The binder covers a patch of mixed chemistry on a DUF2380 domain-containing protein from Methylocystaceae. The patch takes in an exposed strand, the loops nearby and one face of a helix, with greasy side chains set among charged and polar ones. The binder is a 74-residue helical miniprotein with a tail at its C-terminus. All structures and outcomes here come from computation, so real binding may differ.

Target sequence: MRTSALLAAVLLASSTAAATAGPPKVAAFDFELYDTSTEGDLNGPRADEAQRIAEVTDQIRAFLKAQKLEVVDTAPAKAQVEAQVLRTCGDCPAEIAKSLGADYALMGYVQKVSNLILNINVEIRDVKTGAVVRKGSVDIRGNNHESWRHGASYLMRNQIFKTPLAPAAG

Starting binder: DRIERAIYRDLQRMYNVFRRAGEEEGVRYVERILSLFRAGRIREAEELYNEYWEYFYRFFRENGIEDFPFFYDQ

In silico complex, binder last:
Amino acid sequence: MRTSALLAAVLLASSTAAATAGPPKVAAFDFELYDTSTEGDLNGPRADEAQRIAEVTDQIRAFLKAQKLEVVDTAPAKAQVEAQVLRTCGDCPAEIAKSLGADYALMGYVQKVSNLILNINVEIRDVKTGAVVRKGSVDIRGNNHESWRHGASYLMRNQIFKTPLAPAAG
Amino acid sequence: DRIERAIYRDLQRMYNVFRRAGEEEGVRYVERILSLFRAGRIREAEELYNEYWEYFYRFFRENGIEDFPFFYDQ
């Protein structure tokens, strides 16, 4: 009973100690459609725009995963998010993200100015400090699936993630 | 108004790009949209712009005309 099991236990303990630093966690909340357009005032909400907001949210979450970030589930905070206007509440996205165990909070919205002119906005806060660490905005010319998709990609690649939030793989 | 002027300016710049490239289809598309604007058929012009958007974007991207006139940094 002098056994290889003791050596295996030591190796496993060594492996777990080396893996204690996980990827940064981001709470990426559902995007808001902020409709300030005359068209919206006259015609009300559009189902295609509601679908595009959901698609942009999913696209942003997928982008964050590709940046080697852990995207936490925001569903437990749904009531807290719906009680706020994340665009205007100051650092409340960081406070809500704290309750989810995240390291960062991402808030985003699309402002519809007209059927042709919109802007896409993202802000990332450090949860510990509540401070904005990334912020960007892009005007887009077009209100259709492809303009929103390419515009969001442009914003994330060229403004928000010029530099990674995560440490270099190492 | 300000929105109409911005889009009209963008379309004029796009027209010149298509014409210089010999891209006759792009020229025709821009002319159709401009004709609707000049006729006061603003909503129809907007819908046609949105319909042709992917064609315009692909052409500009393929010719190295980066995000103009589609995305503007703020």

Each trial edits the binder and is compared with the reference, the best design up to that point.

## Trial 1: Y72F

Tyr72, in the binder's tail, makes a backbone-to-backbone hydrogen bond with the target's Asp139 and lies against Asp139 and Arg141. Is the Y72F variant predicted to be the better binder? No, it is predicted to be worse.

The variant has no reliable placement on the target. Phenylalanine could in principle keep both the backbone bond and the packing, so the old contacts don't explain why losing the hydroxyl matters.

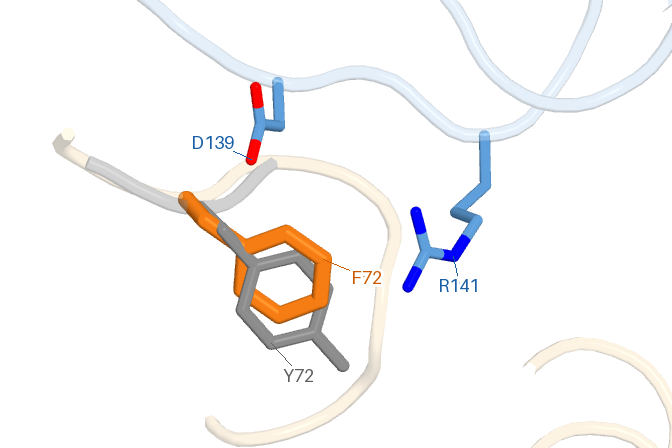
Y72F beside the target's Asp139 and Arg141, with the old side chain in gray, the new one in orange and target residues in blue. Dashes in these pictures mark polar contacts in a single prediction; the text follows the consensus of the predictions, so the two can differ.

## Trial 2: Y57Q

Tyr57, on the binder's third helix, rests against the target's His150. What is the predicted effect of Y57Q on binding? Strongly negative.

No trustworthy bound structure emerges. A flexible glutamine is probably a poor substitute for a broad, flat ring against the histidine.

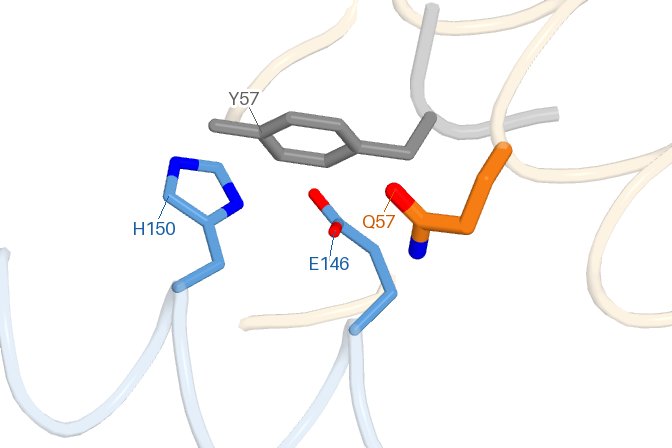
Y57Q with the target's Glu146 and His150.

## Trial 3: W53I+Y57L

Along with Tyr57, this trial changes the binder's Trp53, which hydrogen-bonds to the backbone of the target's Arg141 and touches Asn144, Glu146, Ser147 and His150. Which direction does the predicted affinity move with W53I+Y57L? Sharply downward.

The binding position is again uncertain. Both replacements are hydrophobic, which suggests that greasiness alone is not enough here, though this trial cannot divide the blame between them.

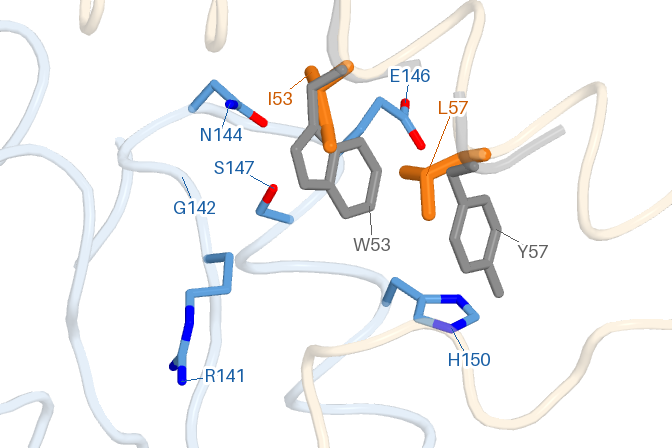
W53I+Y57L among the target's Arg141, Gly142, Asn144, Glu146, Ser147 and His150.

## Trial 4: D10Q

Asp10, on the binder's first helix, forms a salt bridge with the target's Arg141. How would you describe the impact of D10Q on binding? Very negative, going by the prediction.

The variant finds no dependable way to dock. Glutamine can hydrogen-bond but carries no charge, so the lost salt bridge is the likely cause.

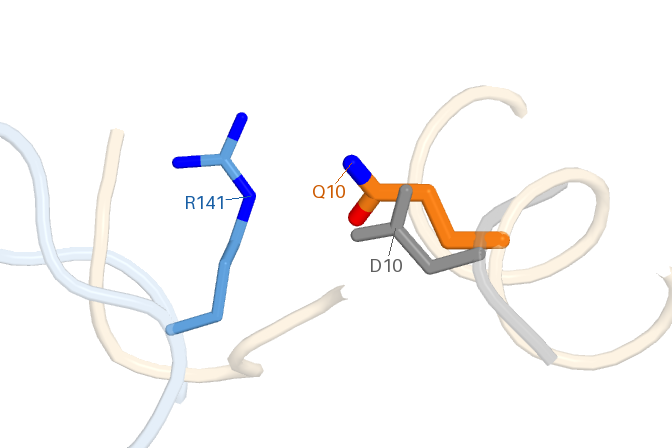
D10Q near the target's Arg141, with the variant laid onto the earlier design's pose.

## Trial 5: F70Y

Phe70, in the binder's tail, meets the target's Arg141 through a hydrogen bond between their backbones. Is binding predicted to be worse or better with F70Y? Better, and this variant becomes the reference.

Tyr70 lies against the target's Asp139 and Arg141 in place of that backbone bond. A ring with a polar tip plausibly suits these charged neighbors. The rest of the tail adjusts too: Tyr72 gains a hydrogen bond to the backbone of the target's Asp139, while Phe71 leaves the target's Ile140. The benefit may come partly from this rearrangement.

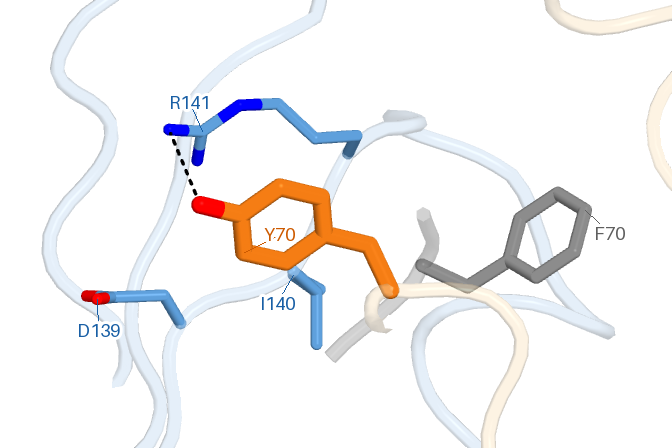
F70Y with the target's Asp139, Ile140 and Arg141.

## Trial 6: A6I+E25R

Ala6 is on the binder's first helix and Glu25 on its second, and neither touches the target consistently. If the binder carried A6I+E25R, would its predicted binding get stronger? Yes, it would, and both edits join the reference.

Ile6 reaches the target's Ile117, a contact that the binder's Ile3 gives up, and the binder's Phe37 now meets the target's Leu116. Arg25 stays clear of the interface. Fuller coverage of this hydrophobic spot is a reasonable explanation, but neither edit is tested alone, so the charge reversal may also contribute.

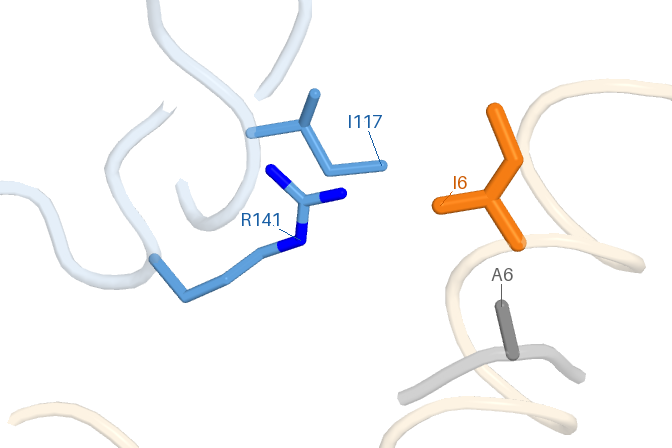
A6I with the target's Ile117 and Arg141.

## Trial 7: W53I

The binder's Trp53 still bonds to the target's Arg141 backbone and spans Asn144, Glu146, Ser147 and His150. Is the W53I variant predicted to be the better binder? No, it is predicted to be far worse.

Ile53 touches only Arg141, and the binder shifts, with its Tyr57 moving onto the target's Glu146 and Ser147. Isoleucine has neither the reach of tryptophan nor its ring NH, and it probably needs both to hold this stretch of loop and helix.

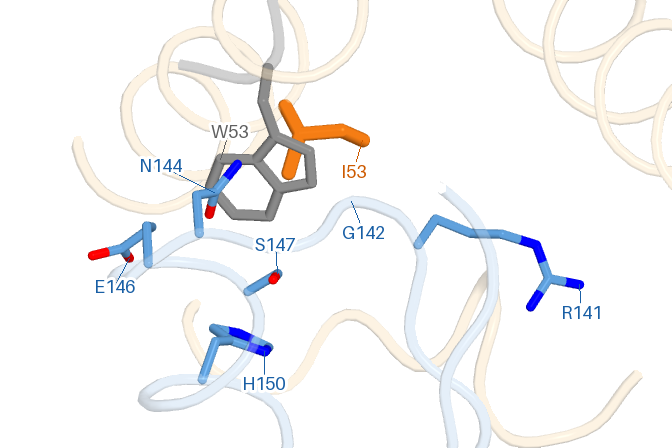
W53I among the target's Arg141, Gly142, Asn144, Glu146, Ser147 and His150.

## Trial 8: D73P

In the reference, the backbone of the binder's Asp73 hydrogen-bonds to the target's Arg157. What is the expected effect of D73P on binding? Negative, by a wide margin.

Pro73 sits against the target's Tyr154 and the bond to Arg157 is gone. The binder's Tyr70 also trades the target's Asp139 for Ile140. Proline restricts the backbone and removes a negative charge near an arginine, and either change could unsettle the tail.

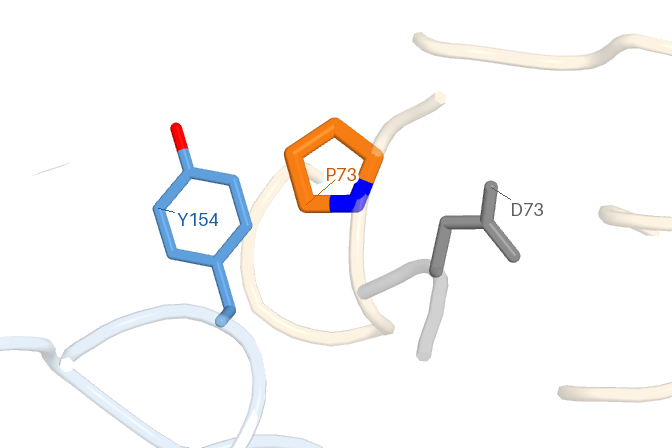
D73P beside the target's Tyr154, with the old binder laid onto the new pose.

## Trial 9: D10A

The binder's Asp10 remains paired with the target's Arg141 in a salt bridge. Which direction does the computed affinity move with D10A? Steeply downward.

No convincing complex results. Small, nonpolar alanine and longer, polar glutamine both fare badly here, which points to the negative charge that both lack.

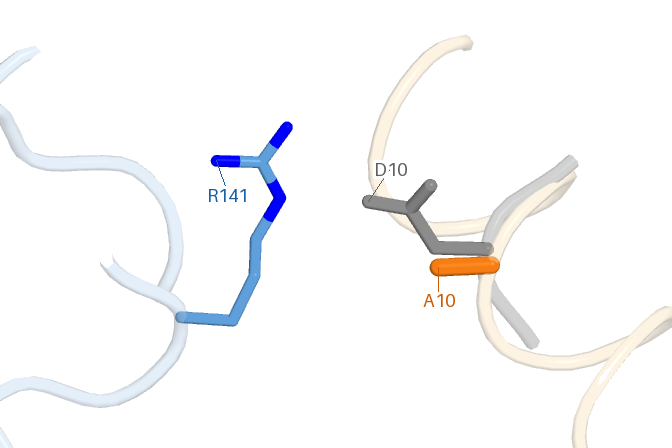
D10A near the target's Arg141, with the variant laid onto the earlier design's pose.

## Trial 10: Q74D

Gln74, the binder's last residue, leans on the target's His150 in the reference. How would you describe the impact of Q74D on binding? Positive, according to the prediction, so the edit is carried forward in a new reference.

Asp74 forms a salt bridge with the target's Arg149 and a hydrogen bond with His150, while its backbone bonds to Arg157. The binder's Tyr72 gives up a backbone bond to His150. An acidic side chain seems a natural match for this arginine-bearing helix, and it may pin down the end of the tail.

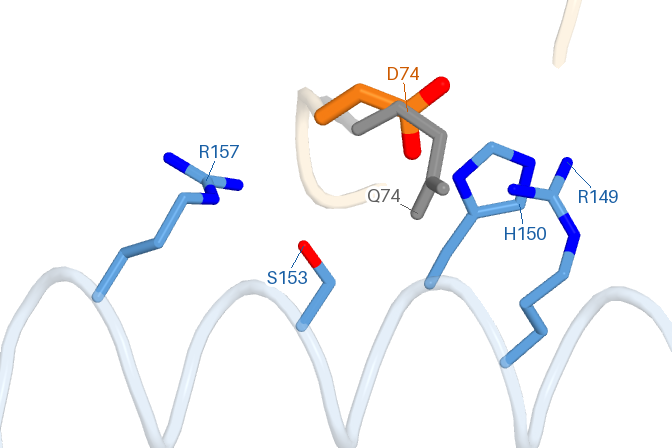
Q74D with the target's Arg149, His150, Ser153 and Arg157.

## Trial 11: N50Q+W53I

The binder's Asn50, on the third helix, hydrogen-bonds to the target's Asn144 and to the backbones of Asn115 and Asn143. Trp53 sits one turn along, bonded to the target's Arg141 backbone and reaching across to His150. Is binding expected to be worse or better with N50Q+W53I? Much worse.

Gln50 keeps those hydrogen bonds and also touches the target's Gly142, but Ile53 again reaches only Arg141. The salt bridge from the binder's Arg43 to the target's Glu39 disappears too. W53I was very costly alone on an earlier reference, so it could account for much of this drop.

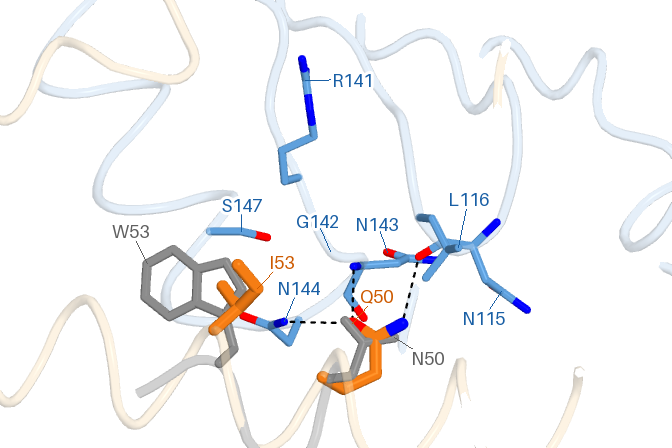
N50Q+W53I among the target's Asn115, Leu116, Arg141, Gly142, Asn143, Asn144 and Ser147.

## Trial 12: W53I+D74R

The binder's Trp53 covers the target from Arg141 to His150, and its Asp74 engages the target's Arg149, His150 and Arg157. If the binder carried W53I+D74R, would its binding get stronger? No, it is predicted to weaken greatly.

The binder moves on the target, and Ile53 is left with just Arg141. Arg74 abandons the helix for a salt bridge with the target's Asp139, as might be expected of a positive charge placed among arginines. Its own cost cannot be separated from that of W53I.

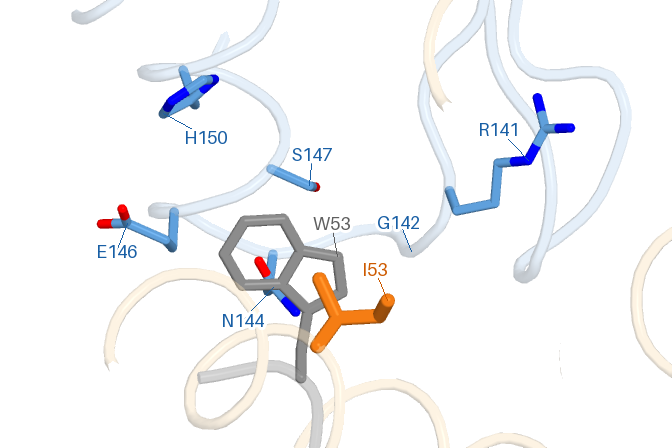
W53I with the target's Arg141, Gly142, Asn144, Glu146, Ser147 and His150.

## Trial 13: N50Q

Here the only change is at the binder's Asn50, with its hydrogen bonds to the target's Asn115, Asn143 and Asn144. Is the N50Q variant predicted to be the better binder? No, it is predicted to be worse.

Gln50 preserves those bonds and adds contact with the target's Gly142, so the contacts offer no clear reason. Perhaps the longer side chain fits the same partners with more strain, or gives up more freedom to do so.

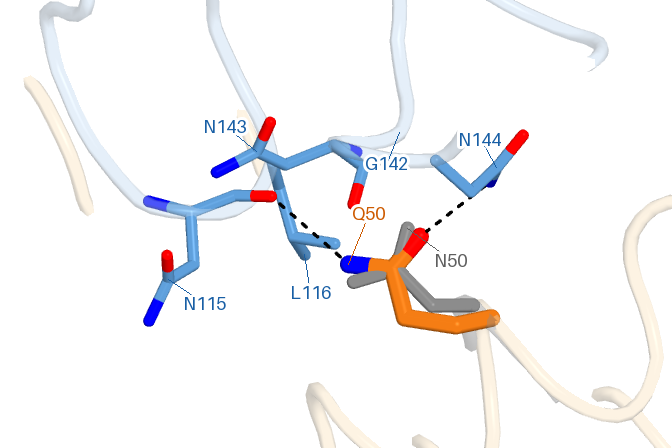
N50Q with the target's Asn115, Leu116, Gly142, Asn143 and Asn144.

## Trial 14: N50Q+Y72F

This trial pairs the loop-binding Asn50 with the binder's Tyr72. In the current reference, Tyr72 hydrogen-bonds to the target's Asp139 backbone and nestles among Asp139, Ile140, His150, Gly151 and Tyr154. What is the modelled effect of N50Q+Y72F on binding? Strongly negative.

Gln50 holds on to its hydrogen bonds, while Phe72 touches only the target's Tyr154. The drop is larger than with N50Q alone, which suggests that losing the tyrosine adds a cost.

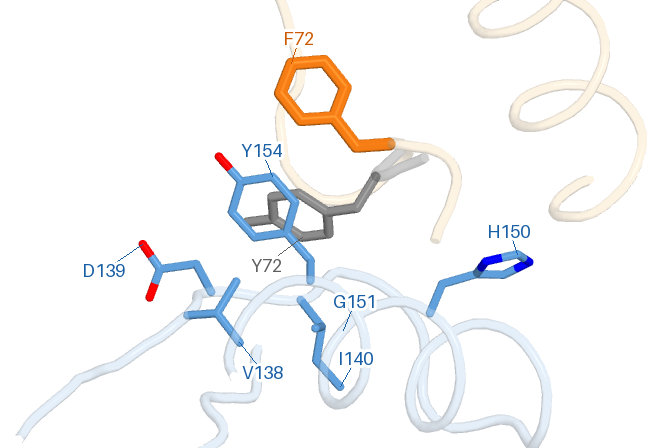
Y72F with the target's Val138, Asp139, Ile140, His150, Gly151 and Tyr154.

## Trial 15: Y72F

The binder's Tyr72, lodged between the target's strand and helix and bonded to the Asp139 backbone, is now changed by itself. Which direction does the predicted affinity move with Y72F? A long way downward.

Phe72 stays against the target's His150, Gly151 and Tyr154 but loses Asp139 and Ile140. The binder's Asp74 also loses its hydrogen bond to His150. The hydroxyl probably ties the ring to the strand and steadies the tail, and every variant without it is predicted to bind less well.

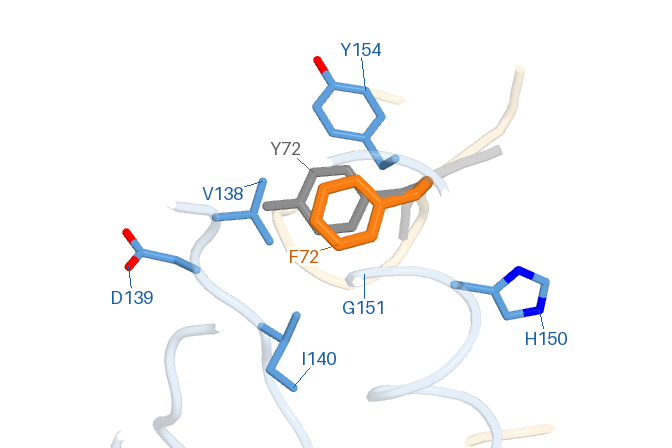
Y72F among the target's Val138, Asp139, Ile140, His150, Gly151 and Tyr154.

## What this target wants

The best design is the reference from trial 10, carrying A6I+E25R+F70Y+Q74D. It is predicted to bind far better than the starting design, with a confidently modelled interface.

Final binder: DRIERIIYRDLQRMYNVFRRAGEERGVRYVERILSLFRAGRIREAEELYNEYWEYFYRFFRENGIEDFPYFYDD

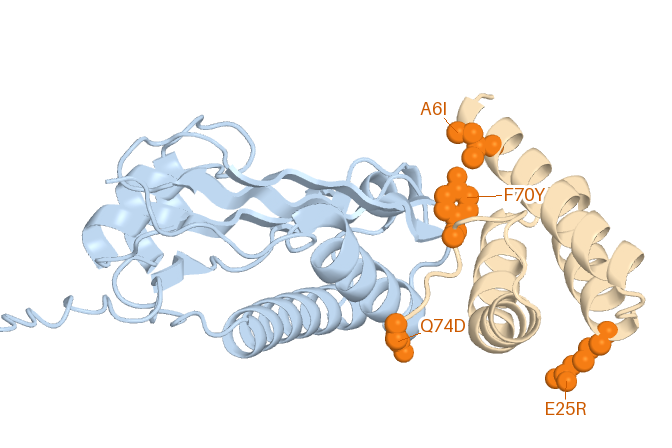
The whole final complex, with the target in pale blue, the binder in pale orange and side chains that differ from the start as orange spheres.

The predictions favor a binder that surrounds the target's Arg141, with an aspartate at position 10 for the salt bridge, a tryptophan at 53 bonding to its backbone and a tyrosine at 70 against its side chain. Along the third helix, they favor a short asparagine at 50 for the target's asparagine-rich loops and a tyrosine at 57 against the target's His150.

In the tail, they favor a tyrosine at 72 bridging the target's strand and helix, and aspartates at 73 and 74 facing the target's Arg157 and Arg149. Hydrophobic cover for the target's Leu116 and Ile117 also looks useful, though the support for isoleucine at 6 comes from a paired edit.

The changes predicted to hurt are neutralizing position 10, replacing the rings at 53 and 57 with smaller side chains, lengthening position 50, removing the hydroxyl at 72 and putting proline at 73. A positive charge at 74 looks unpromising as well, although it is only tried alongside another damaging edit.